The target, a sulfotransferase domain-containing protein from Alphaproteobacteria: MRLLVYGMQSSGATAFAQVLAQRPGCVALVDIPNNYAAPRVTTPLDFIAKVVVTTAYPLAVHVERFRPDKIVLLLRDPRDTYASLRTKAYRHHAGLMDEKFQLLEQVFGARDQFVAVIHYEDLVARDPAVISALARLGWPIAEEYFQFRRSYDELLGSLWAAEPSLQEEMDIVFGNARGGELTARFRDKPWDAALEAQVDALCPSLLAHYRARRRAAGSP

The starting design, a 92-residue minibinder: MSLEEKVKETIAKLKKVKSKEELLKILDEDVKPVIKEYASSPGKDRGTVVQLKEIVEESKDIDEDDLEELKEYVKVTEMELADIYYAVKRAK

Predicted complex (target, then binder):
């Protein structure tokens, strides 16, 4: 199965792809340069590719090249994503940050096209609904997958063994190699009226969705 | 020298950086000309141009004794240049 993970920068998409990449015998392109579409692959093996929301490459280009069997959207509270990304030296990767958030609003509006919509907060919590959704789509996960025992370098080695032509094509810089283990964190942050207003202007429907989710969960 | 070759050589120089002074020299002498040439191209990504310009300015404020901060700015510079490389290579 070719599985595409789609989400915003700073939404945990790399960590989610790393969890999925622990599946025995799968091939993974966990982090793709933002100005490089998910590639056409020839291996019959199970394959995970992760791409982010960019103005440089619309989702349709990734779909045309990679030909995914299934696409999973990963969402995070857009206030948390915005607060995190605006501090990063890579915030404008393959698109102006605020324009990418406007595109994320459109992606959310079109979310019926995805086989599943996974919430980062539920993934971190190991919510049984997330575990069941992944099992139903044919990519079950286990608790040990969150330990990332298949390292990034091992995943690259498996990728180059399965798709040696991609190694030649991608001969300069491979993915995000930050740390040997990726962790997902919730952070308590002071309420920020300016941030709330900016996110509401860029992602009104996504923010309303998260406000409703937070209220139902009893979060402040 | 083609933009593709300039980018590839600049990434190779960045992999050898060990100090703030070395990074700032590469940013001034190699990265700034790449930004200028890429920004003039019809297929440019505006985010990449803005991001590299901001990296050039923000790197001036790196604490020269903070090796992790230095590594962060080297890495993100490489990542932005790789985006240019792939954009130029795939436009051919």
């Amino acid at each position: 199965m070719r599985l595409l993970v789609y989400g915003m920068q700073s939404s945990g998409a790399t960590a989610f792809a790393q969890v999925l990449a622990q599946r025995p015998g799968c091939v993974a392109l966990v982090d793709i340069p933002n100005n490089y579409a998910a590639p056409r692959v020839t291996t019959p093996l199970d394959f995970i590719a992760k791409v982010v929301v960019t103005t440089a490459y619309p989702l349709a280009v990734h779909v045309e090249r990679f030909r995914p069997d299934k696409i999973v959207l990963l969402l995070r509270d857009p206030r948390d994503t915005y607060a995190s990304l605006r501090t990063k030296a890579y915030r404008h990767h393959a698109g102006l940050m605020d324009e990418k958030f406007q595109l994320l609003e459109q992606v959310f509006g079109a979310r019926d096209q995805f086989v599943a919509v996974i919430h980062y907060e539920d993934l971190v919590a190991r919510d049984p609904a997330v575990i069941s959704a992944l099992a139903r789509l044919g990519w079950p996960i286990a608790e040990e997958y969150f330990q990332f025992r298949r390292s990034y370098d091992e995943l690259l080695g498996s990728l180059w063994a399965a798709e040696p032509s991609l190694q030649e094509e991608m001969d300069i810089v491979f993915g995000n190699a930050r740390g040997g283990e990726l962790t997902a964190r919730f952070r308590d942050k002071p309420w920020d009226a300016a941030l709330e207003a900016q996110v509401d202007a860029l992602c009104p429907s996504l923010l309303a969705h998260y406000r409703a989710r937070r209220r139902a969960a009893g979060s402040p | 020298m083609s933009l593709e070759e300039k980018v590839k050589e600049t990434i190779a120089k960045l992999k050898k950086v060990k100090s703030k002074e070395e990074l700032l020299k590469i940013l001034d002498e190699d990265v700034k000309p790449v930004i200028k040439e890429y920004a003039s191209s019809p297929g440019k990504d505006r985010g990449t141009v803005v991001q590299l310009k901001e990296i050039v300015e923000e790197s001036k404020d790196i604490d020269e004794d903070d090796l992790e901060e230095l590594k962060e700015y080297v890495k993100v510079t490489e990542m932005e240049l790789a985006d240019i490389y792939y954009a130029v290579k795939r436009a051919k």

The site was mostly loops: target residues P33 to Y36, T55 to Y57, A89 to L96, and I172, V173 and N176, with E99 and E169 on helices. The binder faced it mainly with helices 3 and 4. Every structure and binding effect described here was predicted by computation, not measured. Each variant was made from the current lead, initially the starting design.

The first variant combined S41L, E78M and M79K. Of the old residues only M79 had a steady contact, against target H93. Predicted affinity fell sharply, and the binder could not be placed reliably. A charge in place of the packing methionine may have contributed, but the mutations could not be separated.

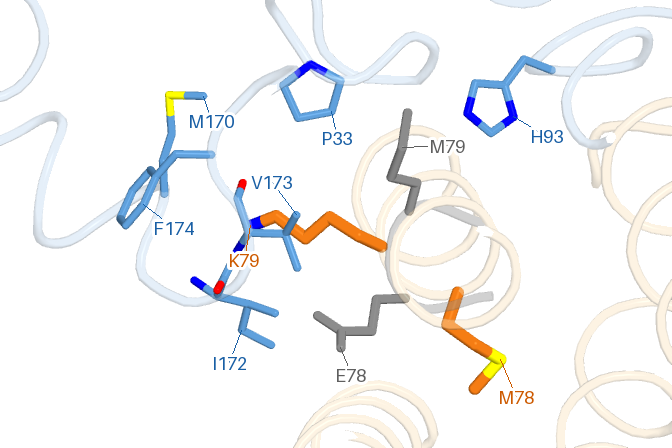
M79K and E78M overlaid on the earlier pose near target H93, I172 and F174, with old side chains gray, new ones orange and target residues blue. Each close-up shows one of several predicted models, with close polar atoms joined by dashes; a bond that most other predictions lack is treated as absent in the text.

Next came D45L, E78L and Y86T. Binder D45 had lain against target A94 and hydrogen-bonded to the G95 backbone, while binder Y86 rested on target P33, Y36 and M170. The set was predicted to be very damaging. No dependable pose emerged, perhaps because a hydrogen-bond acceptor and a broad aromatic surface went together.

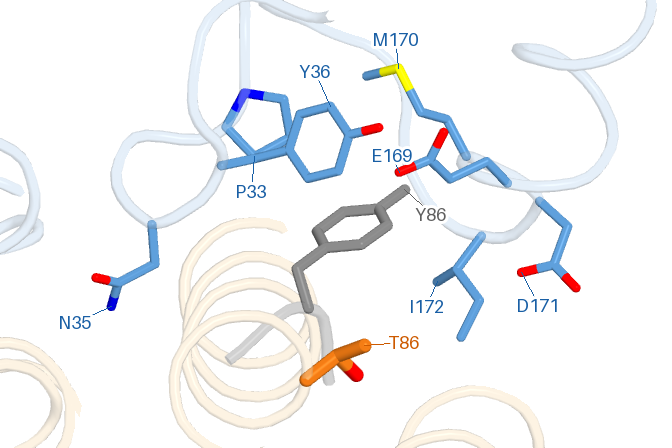
Y86T overlaid on the earlier pose, near target P33, Y36 and M170.

K8F, R46G and I55W replaced a lysine paired with target D171, an arginine that lay across target L96 and paired with E99, and an isoleucine without a steady partner. This variant came out far behind in the prediction, its placement uncertain. Lost salt bridges and a helix-loosening glycine were plausible causes.

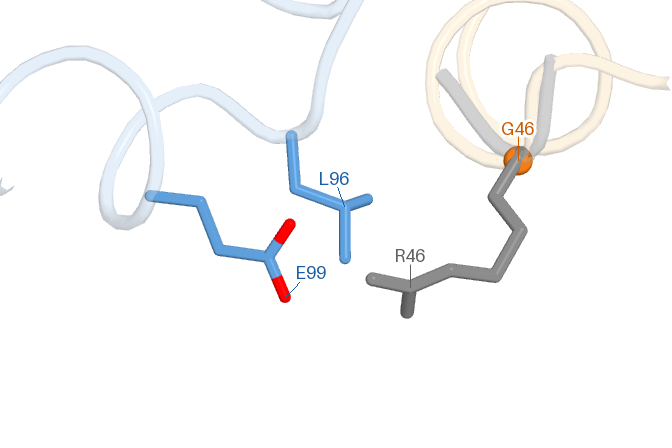
R46G beside target L96 and E99.

R46N changed the same arginine, along with D83R and K89H, where the old residues had hydrogen-bonded to the backbones of target N35 and E169 respectively. The combination was expected to reduce affinity. Without a trustworthy pose, disruption of those polar contacts remained a guess.

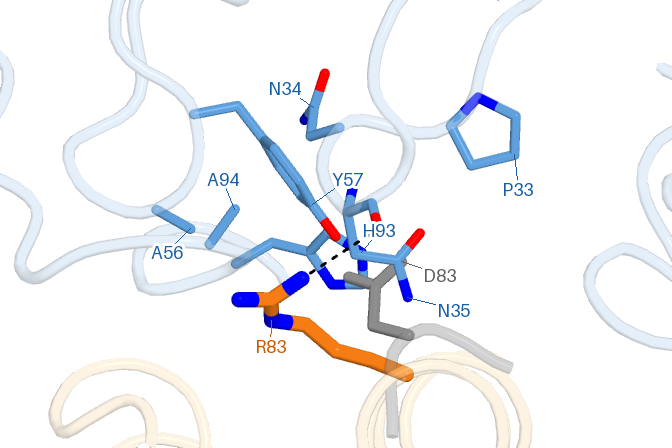
D83R near target N35, A56 and Y57.

Another variant carried E54D, D83Y and A87S. Binder E54 had formed a salt bridge with target R91, D83 had bonded to target N35, and A87 had grazed that asparagine. Predicted affinity rose, and this became the current lead. D54 kept the bridge, S87 had no steady partner, and Y83 spread over target N35, A56 and Y57, while binder R90 moved its packing from target Y36 to Y57. The new ring's wider reach was the likeliest explanation, though it was not tested alone.

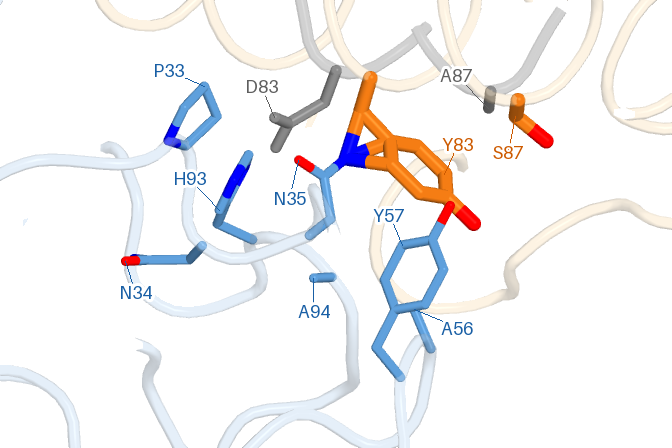
D83Y and A87S with target N35, A56 and Y57.

E80S, by itself, shortened a glutamate that had leaned on target H93 and hydrogen-bonded to it. It was predicted to be advantageous and was carried forward. S80 made no lasting contact, but binder Q51 now packed against target H93 and bonded to its backbone, giving up a bond to the target A89 backbone. The smaller residue probably let this loop settle against helix 3.

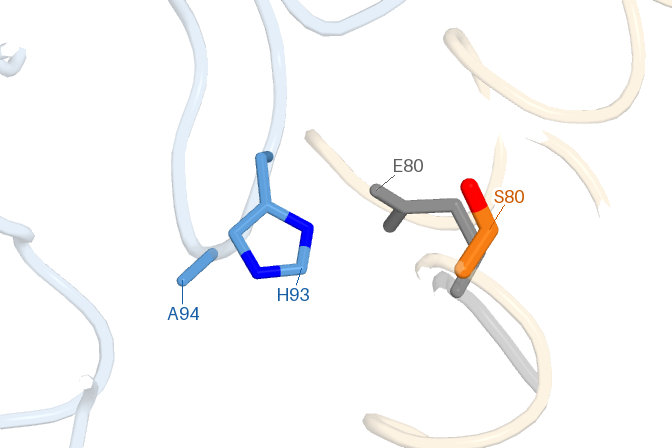
E80S beside target H93 and A94.

D61S and K71E, both free of steady target contacts, were then combined with M79K, at the methionine against target H93. The variant came out behind in the prediction. K79 only brushed that histidine, and binder A82 lost its contact with target V173. Poorer packing along helix 4 seemed to outweigh gains at binder Q51 and Y83.

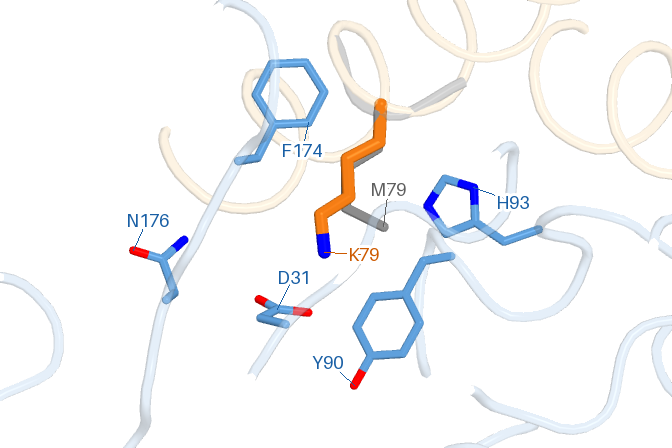
M79K among target Y90, H93, F174 and N176.

M79K was also tried with K15E and K92E. Binder K15 had skimmed target I172, and K92 had no regular partner. Predicted affinity fell steeply. K79 turned to target N176, E15 made no steady contact, and binder A82, Y83 and Y86 lost packing against target V173, Y57 and E169 respectively, suggesting that helix 4 sat less snugly.

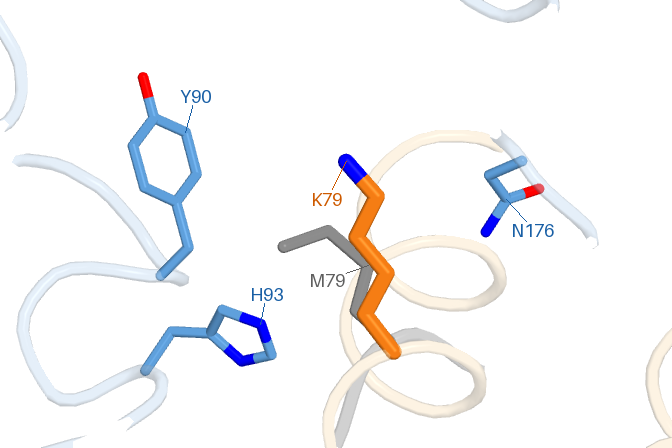
M79K with target Y90, H93 and N176.

E78M alone changed a helix 4 glutamate with no steady hold on the target. It was expected to reduce affinity greatly, and no reliable pose was found. The contacts did not explain this; the glutamate may have supported the binder's own structure.

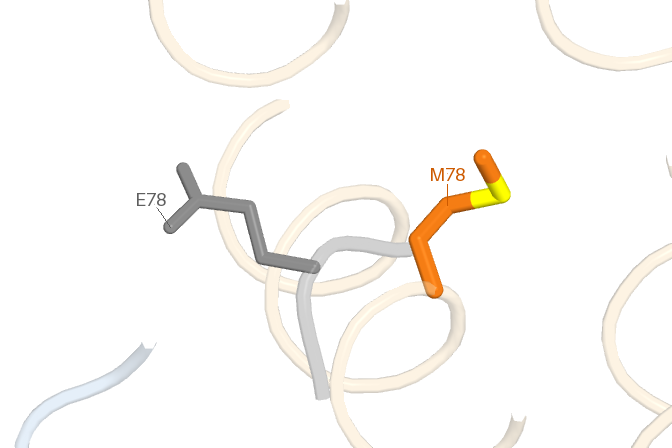
E78M overlaid on the earlier pose, with no target residue close enough to draw.

S40K, D45E and K75M came together. Binder S40 had no steady partner, D45 held target A94 and the G95 backbone, and binder K75 lay against target N176. This variant came out ahead in the prediction and became the current lead. K40 stayed clear of the target, while E45 and M75 kept their predecessors' contacts. Better reach at 45 or better packing at 75 was possible, but the contacts did not reveal the cause.

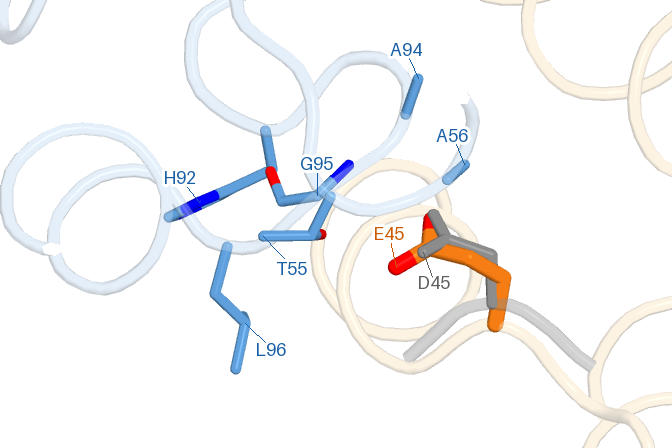
D45E beside target A94, G95 and L96.

M75I, M79K and Y86P all lay in helix 4. In the current lead, M75 touched target N176, M79 touched target N34 and H93, and Y86 packed against target N35, Y36 and I172, hydrogen-bonding to Y36 and the E169 backbone. The trio was predicted to be severely damaging, and the pose was unresolved. Proline probably distorted the helix as well as removing the ring.

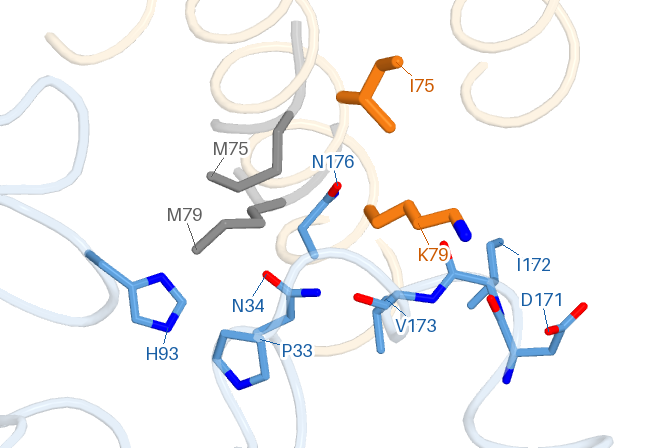
M79K and M75I overlaid on the earlier pose, near target N34, H93 and N176.

M79K and Y86L changed the same methionine and tyrosine, accompanied by K53Q at a position without steady contact. Predicted affinity fell. K79 still met target H93 and made a backbone hydrogen bond with target N35. L86 packed against target Y36 and E169 but could not supply the tyrosine's hydrogen bonds, which may have been part of the cost.

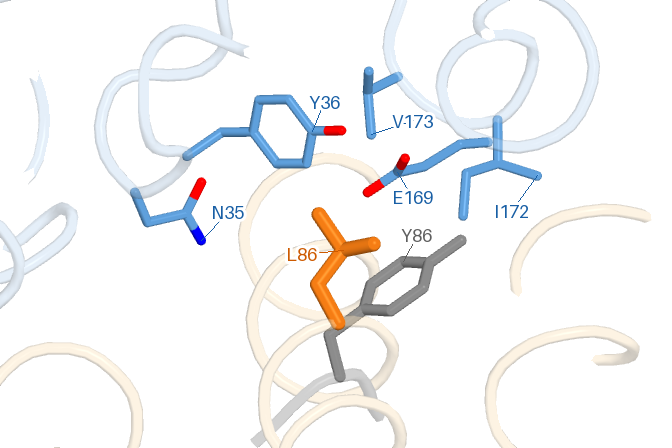
Y86L with target Y36, E169 and I172.

E45M alone replaced the loop glutamate that rested on target A94 and bonded to the G95 backbone. The mutation was expected to reduce affinity. M45 kept neither contact, suggesting that a side chain of similar length was not enough without a good hydrogen-bond acceptor.

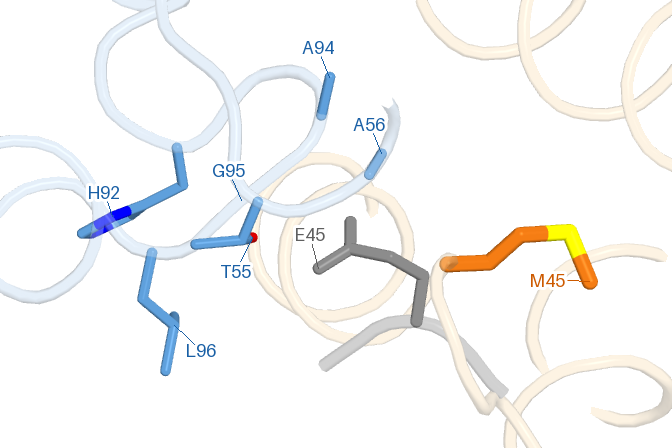
E45M near target A94 and G95.

E45L put a branched hydrophobic residue in place of that same glutamate. It came out far behind in the prediction. L45 found no steady partner and the binder shifted, with M79 gaining target F174 and Y83 leaving target A56 and Y57. The loop's polar contact apparently helped position the whole binder.

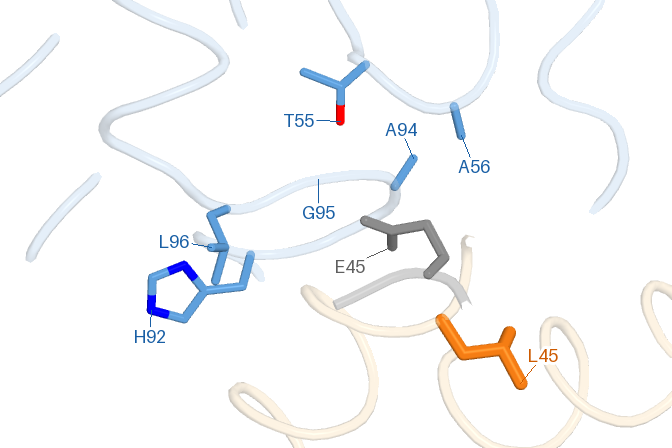
E45L near target A56, A94 and G95.

E45R, R46P and Q51S altered that glutamate, the arginine paired with target E99, and the glutamine that packed on target Y90, H92 and H93 and bonded to the histidines' backbones. Predicted affinity fell heavily. R45 moved to target A56, P46 lost the salt bridge and scarcely reached target L96, and S51 touched target H92 and bonded to the A89 backbone. Binder Y83 also left target Y57. The grip on the histidine loop had probably loosened.

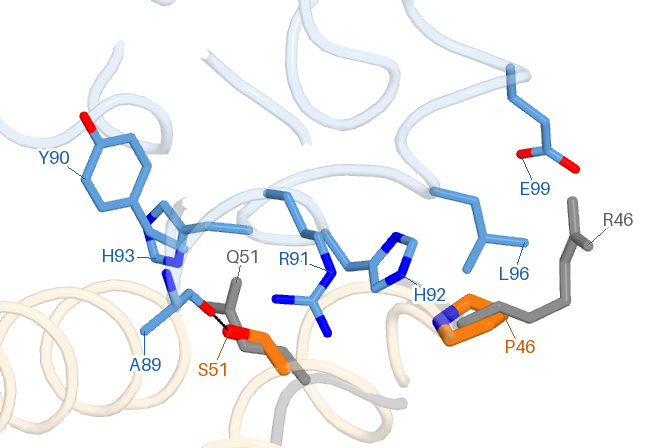
Q51S and R46P with target A89, H92, L96 and E99.

E45Y, M75K and Y83D changed the partner of target G95 and restored the starting residues where methionine had met target N176 and tyrosine had covered target N35, A56 and Y57. The variant was predicted to be damaging. K75 only grazed target V173 and F174, although Y45 hydrogen-bonded to target Y57 and D83 to target N35 and H93. The new bonds seemingly did not repay the lost packing and backbone contact.

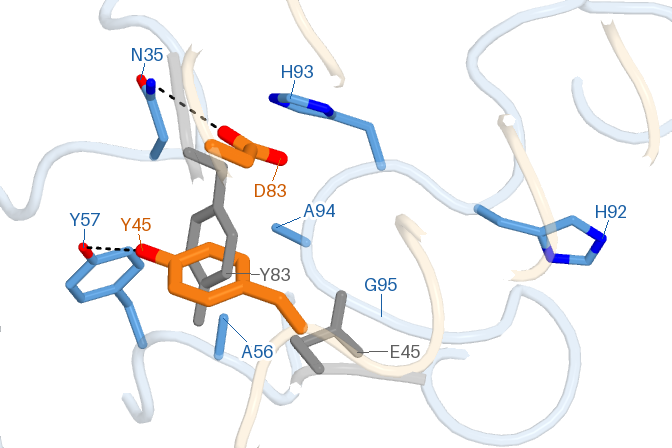
E45Y and Y83D with target N35, Y57, H93 and G95.

E45W, E58Y and M75Y put aromatics in place of the partners of target G95, R91 and N176 respectively. They were expected to reduce affinity substantially, and the binder had no convincing placement. Crowding and the loss of carboxylates, including E58's salt bridge, were both plausible reasons.

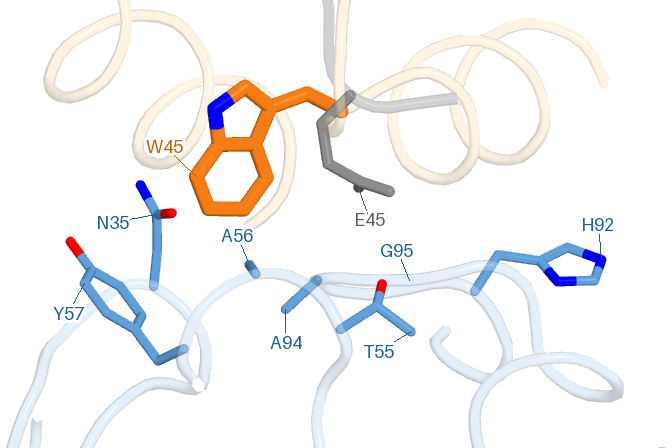
E45W near target A56, Y57, A94 and G95.

G47L, T48S and M79T were tried together. Binder G47 had lightly touched target H92, G95 and L96, T48 had brushed target H92, and M79 had packed against target N34 and H93. The prediction put this variant far behind, with no settled pose. Leucine may have been too large for the glycine's space, or threonine too short to replace methionine.

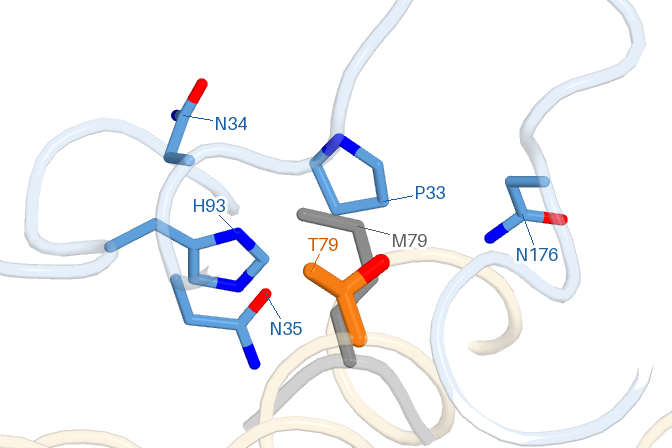
M79T with target N34, H93 and N176.

The best design overall carried S40K, D45E, E54D, K75M, E80S, D83Y and A87S. It came out far ahead of the start in the prediction, with a confidently modelled interface.

Its sequence: MSLEEKVKETIAKLKKVKSKEELLKILDEDVKPVIKEYAKSPGKERGTVVQLKDIVEESKDIDEDDLEELKEYVMVTEMSLAYIYYSVKRAK

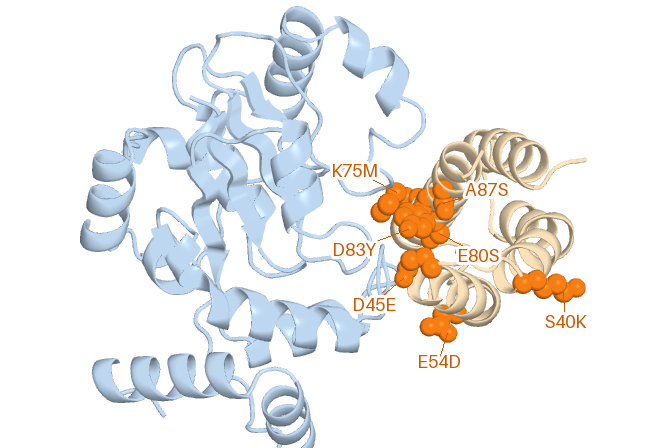
The final complex, target pale blue and binder pale orange, with side chains that differ from the start as orange spheres.

The predictions favored a binder that held the target's A89 to L96 loop with polar groups and close packing. That meant an acidic residue at binder position 45 for the target G95 backbone, glutamine at 51 for the backbones of target H92 and H93, and acids at 54 and 58 for target R91. Binder R46 paired with target E99, and binder V50 and V76 packed against the loop. Single mutations gave the firmest support to glutamate at 45 and to serine rather than glutamate at 80.

Along helix 4, the predictions favored broad, uncharged side chains: tyrosine at 83 across target N35, A56 and Y57, tyrosine at 86 by target Y36 and E169, and methionines at 75 and 79 against target N176 and H93. These preferences rested on combined mutations. Binder I11, Y73 and A82 completed the packing, on target I172, A89 and V173. The predictions argued against hydrophobic residues at binder position 45 and methionine at 78, despite that position's lack of steady contact. Less directly, they disfavored lysine at 79, smaller residues at 86, bulk at 47, and new glycines or prolines in the interface helices.